Reshaping an antibody interface against a DUF2384 protein

The starting design is an antibody Fv modelled against a DUF2384 domain-containing protein from Alginatibacterium sediminis. All structures and binding effects here come from computation, and none is measured.

Target: MSTLPGAEQEQRKMVIAGFKAVNKIMFNWGCSKPQIQSILAIPEDVYSEFISNADSIALNSEQIERLSHILNIHRALRLKFYNQENVSGFMSLENHNPPFEGHKPLDFISGGSLADLSNVASWLDVNPSEYLA

Starting design: VH: DVQLQESGPSLVKPSQTLSLTCSVTGDSISNRAWSWIRKFPGNRLEYMGYVLNDKFTYYNPSLKSRISITRDTSKNQYYLDLNSVTTEDTATYYCANRDLDYWGQGTLVTVSA VL: DIVLTQSPATLSVTPGNSVSLSCRASQSVDYFLHWYQQKSHESPRLLIKYADDRASGIPSRFRGRGRGTRFRLSINSVETEDFGMYFCQQDQQRPYTFGGGTKLEIK

Backbone model:
């Protein structure tokens, strides 16, 4: 952590808000706590500390990048689907398009691969809404 | 501290199934993806695949019809089955976590008549 | 499949000198390129993840750089324990692949 108080406090506030938003988004997708921990690369005990004490929230650069991918996936899904049931349905239903190959998008990213997470975010960003399964 | 250990036969005959076990200590296997990698004579490494859970596995397409990776969470173990082996499957087999930062010691499996 | 080509195949060096190892990908892997060391009779050891991020416990004399298709691993002031095989590996897309390796040996 940096010791420069003003800029550091603004960045910390953004990270805390980002984690809280992503945690809520992933819960709404139907993620279990272990899935959130795997996808965000946050150990179980650290995740529990974050939930019980928001002031403890601190993420490294990789974890912040993972948050960004979740936010980008969420944004792309909201643009393509008007209601929350369809947003959750996309993540939790089997998808036969590459890269999912018959798996649920949520299960596909649950292995914790940063590349998978990045690729799903990119895939949603470039695909026309009329071709989504 | 996470540790992985391969076990199984060191000699398998052609056309048989190669079956290996990876025992994991220091972490639960139920919430992570777990991999098999092999190293051929001549130092060529091949990523074979991983298991996440009963519904999600990934297999290298070069092995897809022959490979199965499964797990037993009650024993904290996961397994490799490679069917219909030939002498070209002679290699050192490693288990590893998804990030490939924890590896087993490796076990040499020779396929010979 | 993404082919990773490592060069040179063998690199002879006197301890104390510095070296640079090359890995080229047949198509972009962005920064999803990782470096491993394997000494005789040992398992591979992760050195660098995501092109330039040293893994835990790896000495600062190991440095990675690159993005896209061209990557390098530098070892400043090679020590005797550094001799062995070095592999690059990509997980940008399936199938995940390894380079053919560079053998670092004593001159």
């Amino acid at each position: 952590m940096s010791t420069l108080p003003g800029a550091e406090q603004e960045q910390r506030k953004m990270v805390i808000a980002g984690f809280k938003a992503v945690n809520k988004i992933m819960f709404n997708w139907g993620c279990s706590k272990p899935q959130i921990q795997s996808i965000l690369a946050i150990p179980e005990d650290v995740y529990s500390e974050f939930i019980s004490n928001a002031d403890s929230i601190a993420l490294n650069s990789e974890q912040i990048e993972r948050l960004s991918h979740i936010l980008n996936i969420h944004r792309a899904l909201r643009l393509k689907f008007y209601n929350q049931e369809n947003v959750s349905g996309f993540m939790s239903l089997e998808n036969h398009n590459p890269p999912f190959e018959g798996h649920k998008p949520l299960d596909f990213i649950s292995g914790g691969s940063l590349a998978d997470l990045s690729n799903v975010a990119s895939w949603l960003d470039v695909n026309p809404s009329e071709y989504l399964a | 501290d996470v540790q992985l250990q391969e076990s199984g036969p060191s000699l398998v005959k052609p056309s048989q199934t190669l079956s290996l076990t990876c025992s994991v200590t220091g972490d639960s296997i139920s919430n992570r993806a777990w991999s098999w990698i092999r190293k051929f004579p001549g130092n060529r490494l091949e990523y074979m695949g991983y298991v996440l859970n009963d519904k999600f596995t990934y297999y290298n397409p070069s092995l897809k019809s022959r490979i199965s990776i499964t797990r037993d969470t009650s024993k904290n173990q996961y397994y490799l089955d490679l069917n219909s082996v030939t002498t070209e499957d002679t290699a050192t087999y490693y288990c590893a976590n998804r990030d490939l930062d924890y590896w087993g010691q490796g076990t040499l499996v020779t396929v010979s008549a | 499949d993404i082919v990773l080509t490592q060069s040179p195949a063998t690199l002879s060096v006197t301890p104390g000198n510095s070296v640079s190892l090359s890995c080229r990908a047949s198509q972009s892997v962005d920064y999803f390129l990782h470096w491993y060391q394997q000494k005789s009779h040992e398992s591979p050891r992760l050195l660098i993840k995501y092109a330039d991020d040293r893994a835990s416990g790896i000495p600062s004399r190991f440095r990675g750089r690159g993005r896209g298709t061209r990557f390098r691993l530098s070892i400043n002031s090679v020590e005797t324990e550094d001799f062995g095989m070095y592999f690059c590996q990509q997980d940008q897309q399936r199938p995940y692949t390894f380079g053919g390796g560079t053998k670092l040996e004593i001159k």

Numbering runs sequentially along each chain. Antibody residues carry VH or VL, and the rest belong to the target.

VH L52 and VH R98 rest against the target's S110–S113 stretch, while VH F56 lies against H103, D107 and F108. VL F32 and VL Y50 cover helical L114, VL Y31 hydrogen-bonds to E65, VL Q92 hydrogen-bonds to N119, and VL R94 forms a salt bridge with D116. Each step is compared with the reference, the best design so far.

Step 1 is VH D54S + VH K55G + VL Y31K, classified as affinity-enhancing in the prediction. VL K31 replaces the hydrogen bond to E65 with a salt bridge. VH S54 settles against D107, which the aspartate did not steadily touch and may have repelled, and VH G55 gives up a faint contact with H103. Elsewhere, VL F32 gains S118, while VH contacts with P34, S110 and F108 drop away. Better charge matching plausibly helps, although the credit belongs to the set, which becomes the reference.

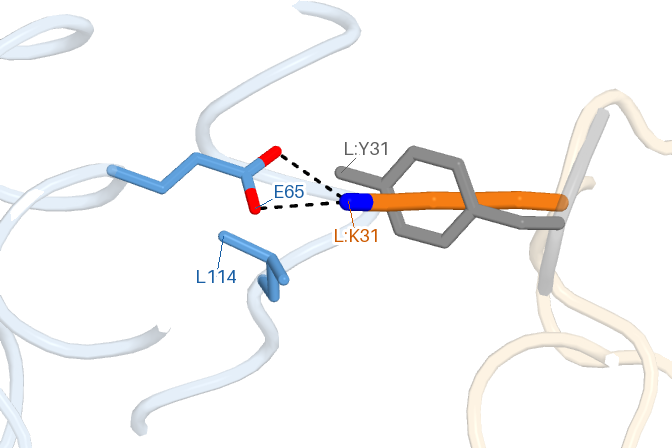
VL Y31K beside target E65 and L114, with the old side chain gray, the new one orange and target residues blue. Here and below, any dashes link polar atoms that lie close in one sampled model; a bond that most other predictions lack is treated as absent in the text.

Step 2, VH A33Y + VL K31L + VL R94Y, probably impairs recognition severely, per the model. No reliable pose emerges. In the reference, VH A33 sits against G111, where a tyrosine may not fit, and the VL mutations remove the charges paired with E65 and D116. Any of these could be responsible.

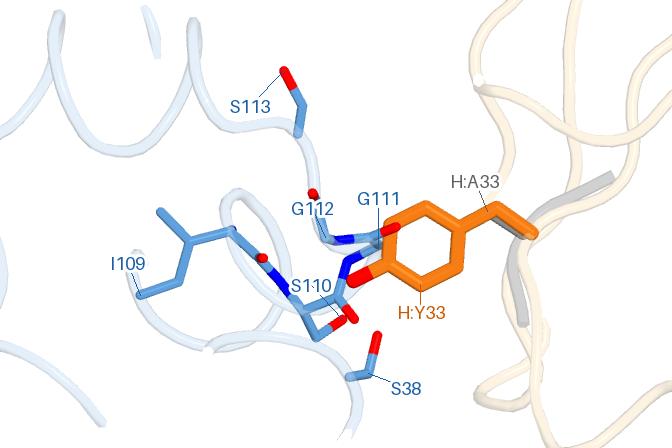
VH A33Y, overlaid on the earlier pose, near target S38 and I109–S113.

In step 3, here is what VH N53F does: it leaves predicted affinity about the same. The asparagine hydrogen-bonds to the S110 backbone, whereas the phenylalanine lies against P34, Q35, S38 and S110. Broader packing may simply offset the lost bond, and the reference stays.

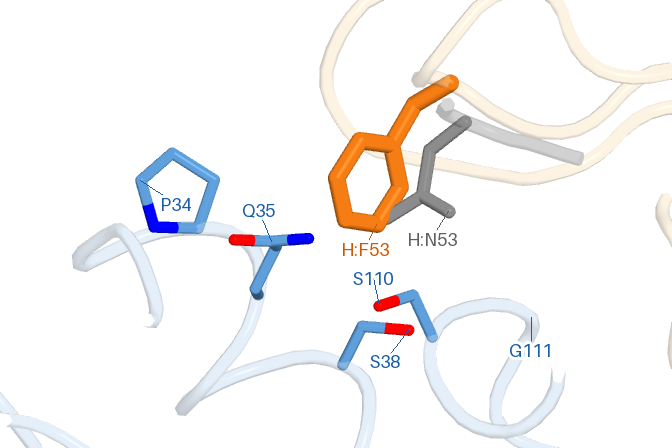
VH N53F near target P34, Q35, S38 and S110.

Step 4 combines VH A33S + VH N53K + VL Y50M, and the expected effect on affinity is strongly detrimental. The model cannot place this variant with confidence. The mutations alter the contact with G111, replace the asparagine bonded to S110, and remove a ring that packs on L114 and hydrogen-bonds to E62. Their individual costs are unknown.

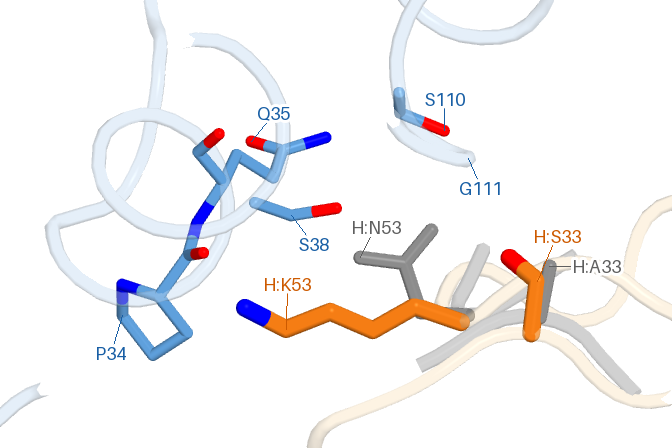
VH N53K and VH A33S, overlaid on the earlier pose, near target P34, Q35, S38, S110 and G111.

Step 5 flags VH L52T + VH N53F as probably indistinguishable from the reference. VH L52 only grazes D107, F108 and G111, and the smaller threonine grazes just G111. VH F53 repeats its earlier trade of a hydrogen bond for packing. The leucine's bulk seems dispensable, but the pair is not kept.

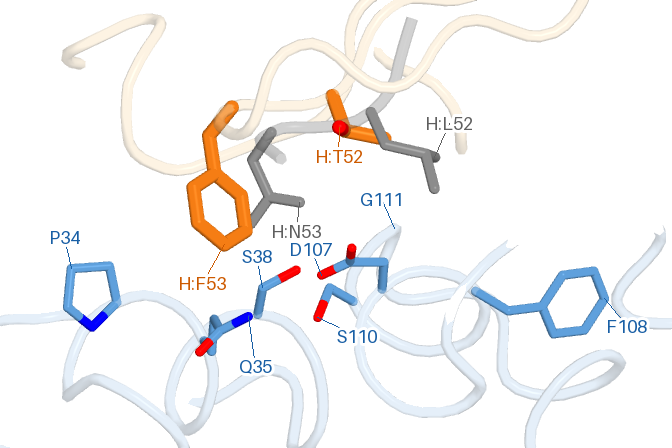
VH N53F and VH L52T near target P34, Q35, S38, D107, F108, S110 and G111.

Step 6 is VH D99R, classified as affinity-neutral in the prediction. The aspartate only brushes G112, and the arginine approaches the similarly charged R66. Reversing the charge brings no evident benefit, so the aspartate stays.

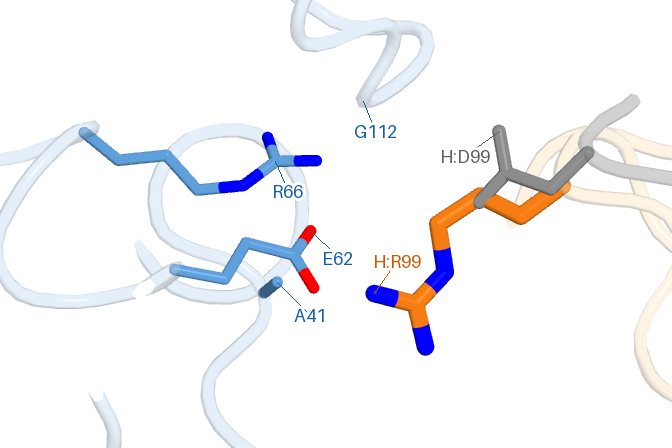
VH D99R near target E62, R66 and G112.

Step 7, VH S54H + VH F56N + VL R94K, probably weakens recognition greatly, per the model. VH H54 contacts Q35 instead of D107, and VH N56 trades packing on H103 for a hydrogen bond to D107. VL K94 makes only glancing contact with F108 and D116, losing the arginine's packing and salt bridge. That loss is a plausible cause, though it is not isolated: lysine keeps the charge but lacks arginine's reach and flat guanidinium group.

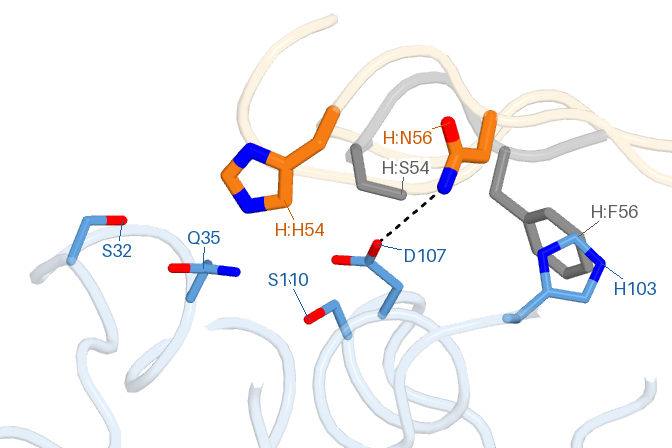
VH S54H and VH F56N near target Q35, H103 and D107.

In step 8, here is what VH L52T + VH Y58F does: it raises predicted affinity. VH T52 now packs on G111, which the leucine only skimmed. VH position 58 has no steady target contact with either ring, so the contacts leave its role unexplained. Since the threonine gave no gain in step 5, the improvement is credited to the pair, which joins the reference.

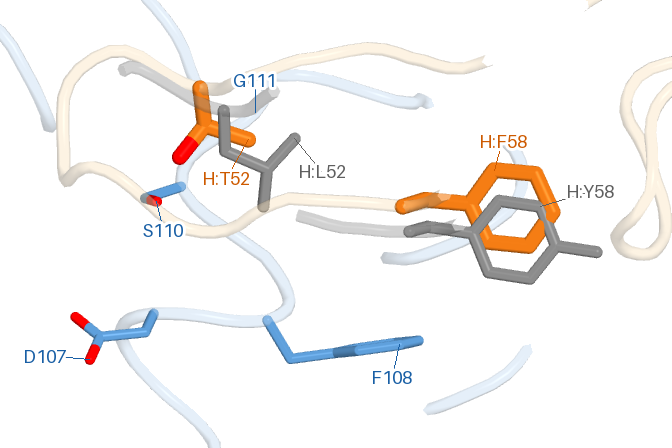
VH L52T and VH Y58F near target D107, F108, S110 and G111.

Step 9 combines VH N53F + VH D99R, and the expected effect on affinity is detrimental. VH F53 packs on Q35 and S110, replacing the asparagine's light contacts. VH R99 gains a salt bridge with E62 but again lies near R66, and VH R98 gains packing on G111. Repulsion may contribute, yet the contacts do not clearly explain the decline. Mutations that were neutral separately need not stay neutral together on a new background.

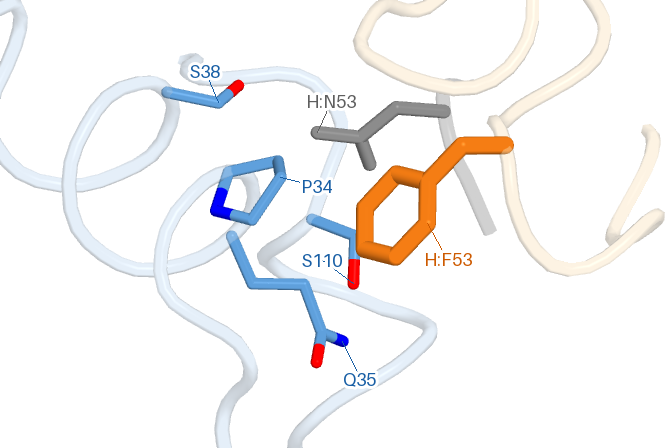
VH N53F near target P34, Q35, S38 and S110.

Step 10 flags VH S30R + VL F32I + VL K49R as probably far looser than the reference. No dependable pose is found. VH S30 has no steady contact to lose, but VL F32 covers L114, A115 and S118, and framework residue VL K49 forms a salt bridge with E62. Isoleucine may cover that surface poorly, or either arginine may fit badly.

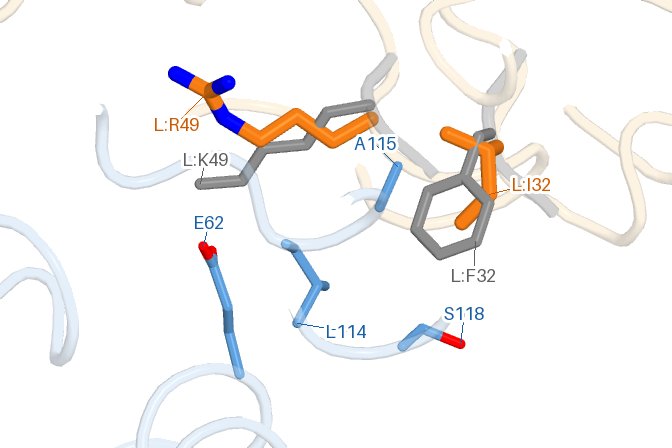
VL F32I and VL K49R, overlaid on the earlier pose, near target E62, L114, A115 and S118.

Step 11 is VH F56A, classified as affinity-enhancing in the prediction. The ring's contacts with H103 and F108 give way to alanine packing on D107. VH T52 gains S110 and VH N53 hydrogen-bonds to the P34 backbone, although VH D27 comes near the similarly charged E44. Removing bulk may let the loop seat better. This single mutation earns the credit and enters the reference.

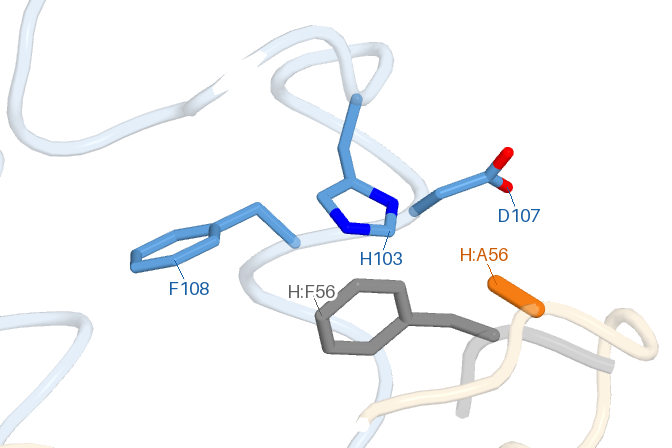
VH F56A near target H103, D107 and F108.

Step 12, VL Y50F, probably leaves recognition intact, per the model. Hydrogen bonds to E62 and R66 vanish, while the ring still packs on E62 and L114. The hydroxyl therefore seems to add little overall. With no gain, the tyrosine stays.

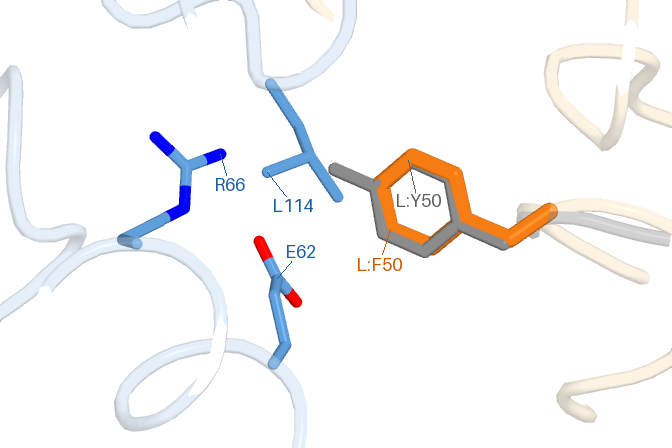
VL Y50F near target E62, R66 and L114.

In step 13, here is what VL K31R + VL Y50M + VL D91Q does: it sharply lowers predicted affinity. The pose becomes uncertain. The mutations replace the lysine paired with E65, the ring over L114 and an aspartate that skims S113 and A115. Both variants containing VL Y50M fare badly while phenylalanine is tolerated, which suggests, without proving, that the ring matters.

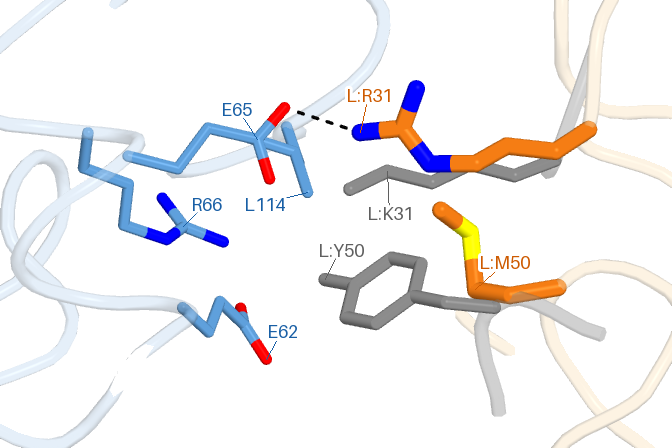
VL Y50M and VL K31R near target E62, E65, R66 and L114.

Step 14 combines VH D99Q + VL F32L, and the expected effect on affinity is strongly detrimental. The model finds no convincing pose. VH D99 scarcely touches G112 and earlier tolerated arginine alone, so suspicion falls on losing the VL F32 ring over L114 and A115. This agrees with step 10, though neither step isolates it.

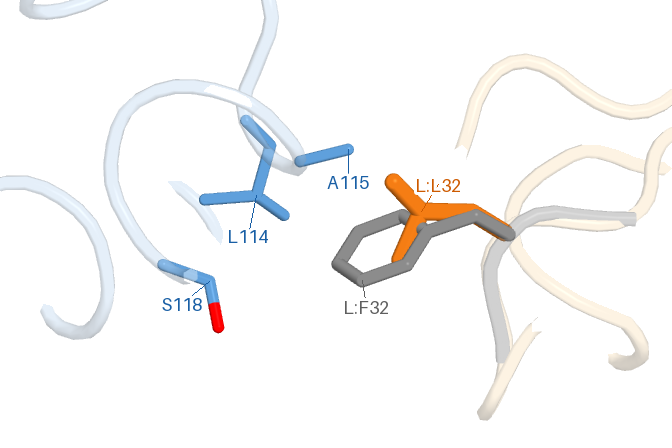
VL F32L, overlaid on the earlier pose, near target L114, A115 and S118.

The best design is the reference from step 11, carrying VH L52T + VH D54S + VH K55G + VH F56A + VH Y58F + VL Y31K. It has a confidently modelled interface and is predicted to bind far better than the start. In it, VH F58 packs on H103 and F108, the surface VH F56 once occupied.

Final design: VH: DVQLQESGPSLVKPSQTLSLTCSVTGDSISNRAWSWIRKFPGNRLEYMGYVTNSGATFYNPSLKSRISITRDTSKNQYYLDLNSVTTEDTATYYCANRDLDYWGQGTLVTVSA VL: DIVLTQSPATLSVTPGNSVSLSCRASQSVDKFLHWYQQKSHESPRLLIKYADDRASGIPSRFRGRGRGTRFRLSINSVETEDFGMYFCQQDQQRPYTFGGGTKLEIK

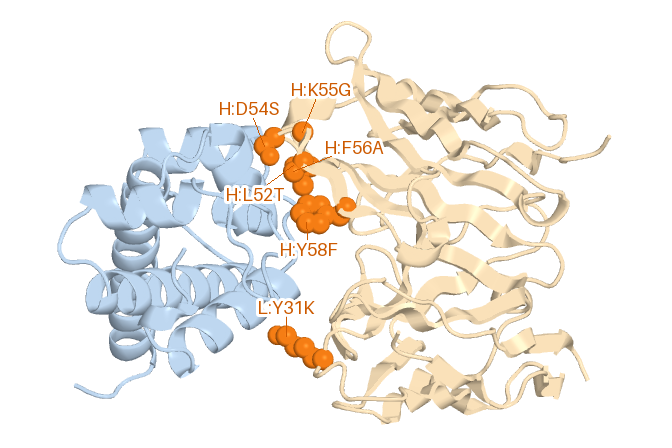
The whole final complex, with the target pale blue, the antibody pale orange and side chains that differ from the start as orange spheres.

For this target, the predictions favor aromatic rings at VL 32 and VL 50 over L114, and positive partners for its acidic residues: VL K31 for E65, VL K49 for E62 and VL R94 for D116. They favor compact side chains at VH 33, 52, 54 and 56 along D107–G111, with phenylalanine at VH 58 beside them. VH R98 and VL Q92 supply hydrogen bonds to G111 and N119, though neither was varied.

The predictions argue against restoring the ring at VH 56 or pairing VH F53 with VH R99. More tentatively, because the evidence comes from combined mutations, they discourage aliphatic replacements for the VL rings, a bulky residue at VH 33 and any swap that breaks the salt bridge to D116.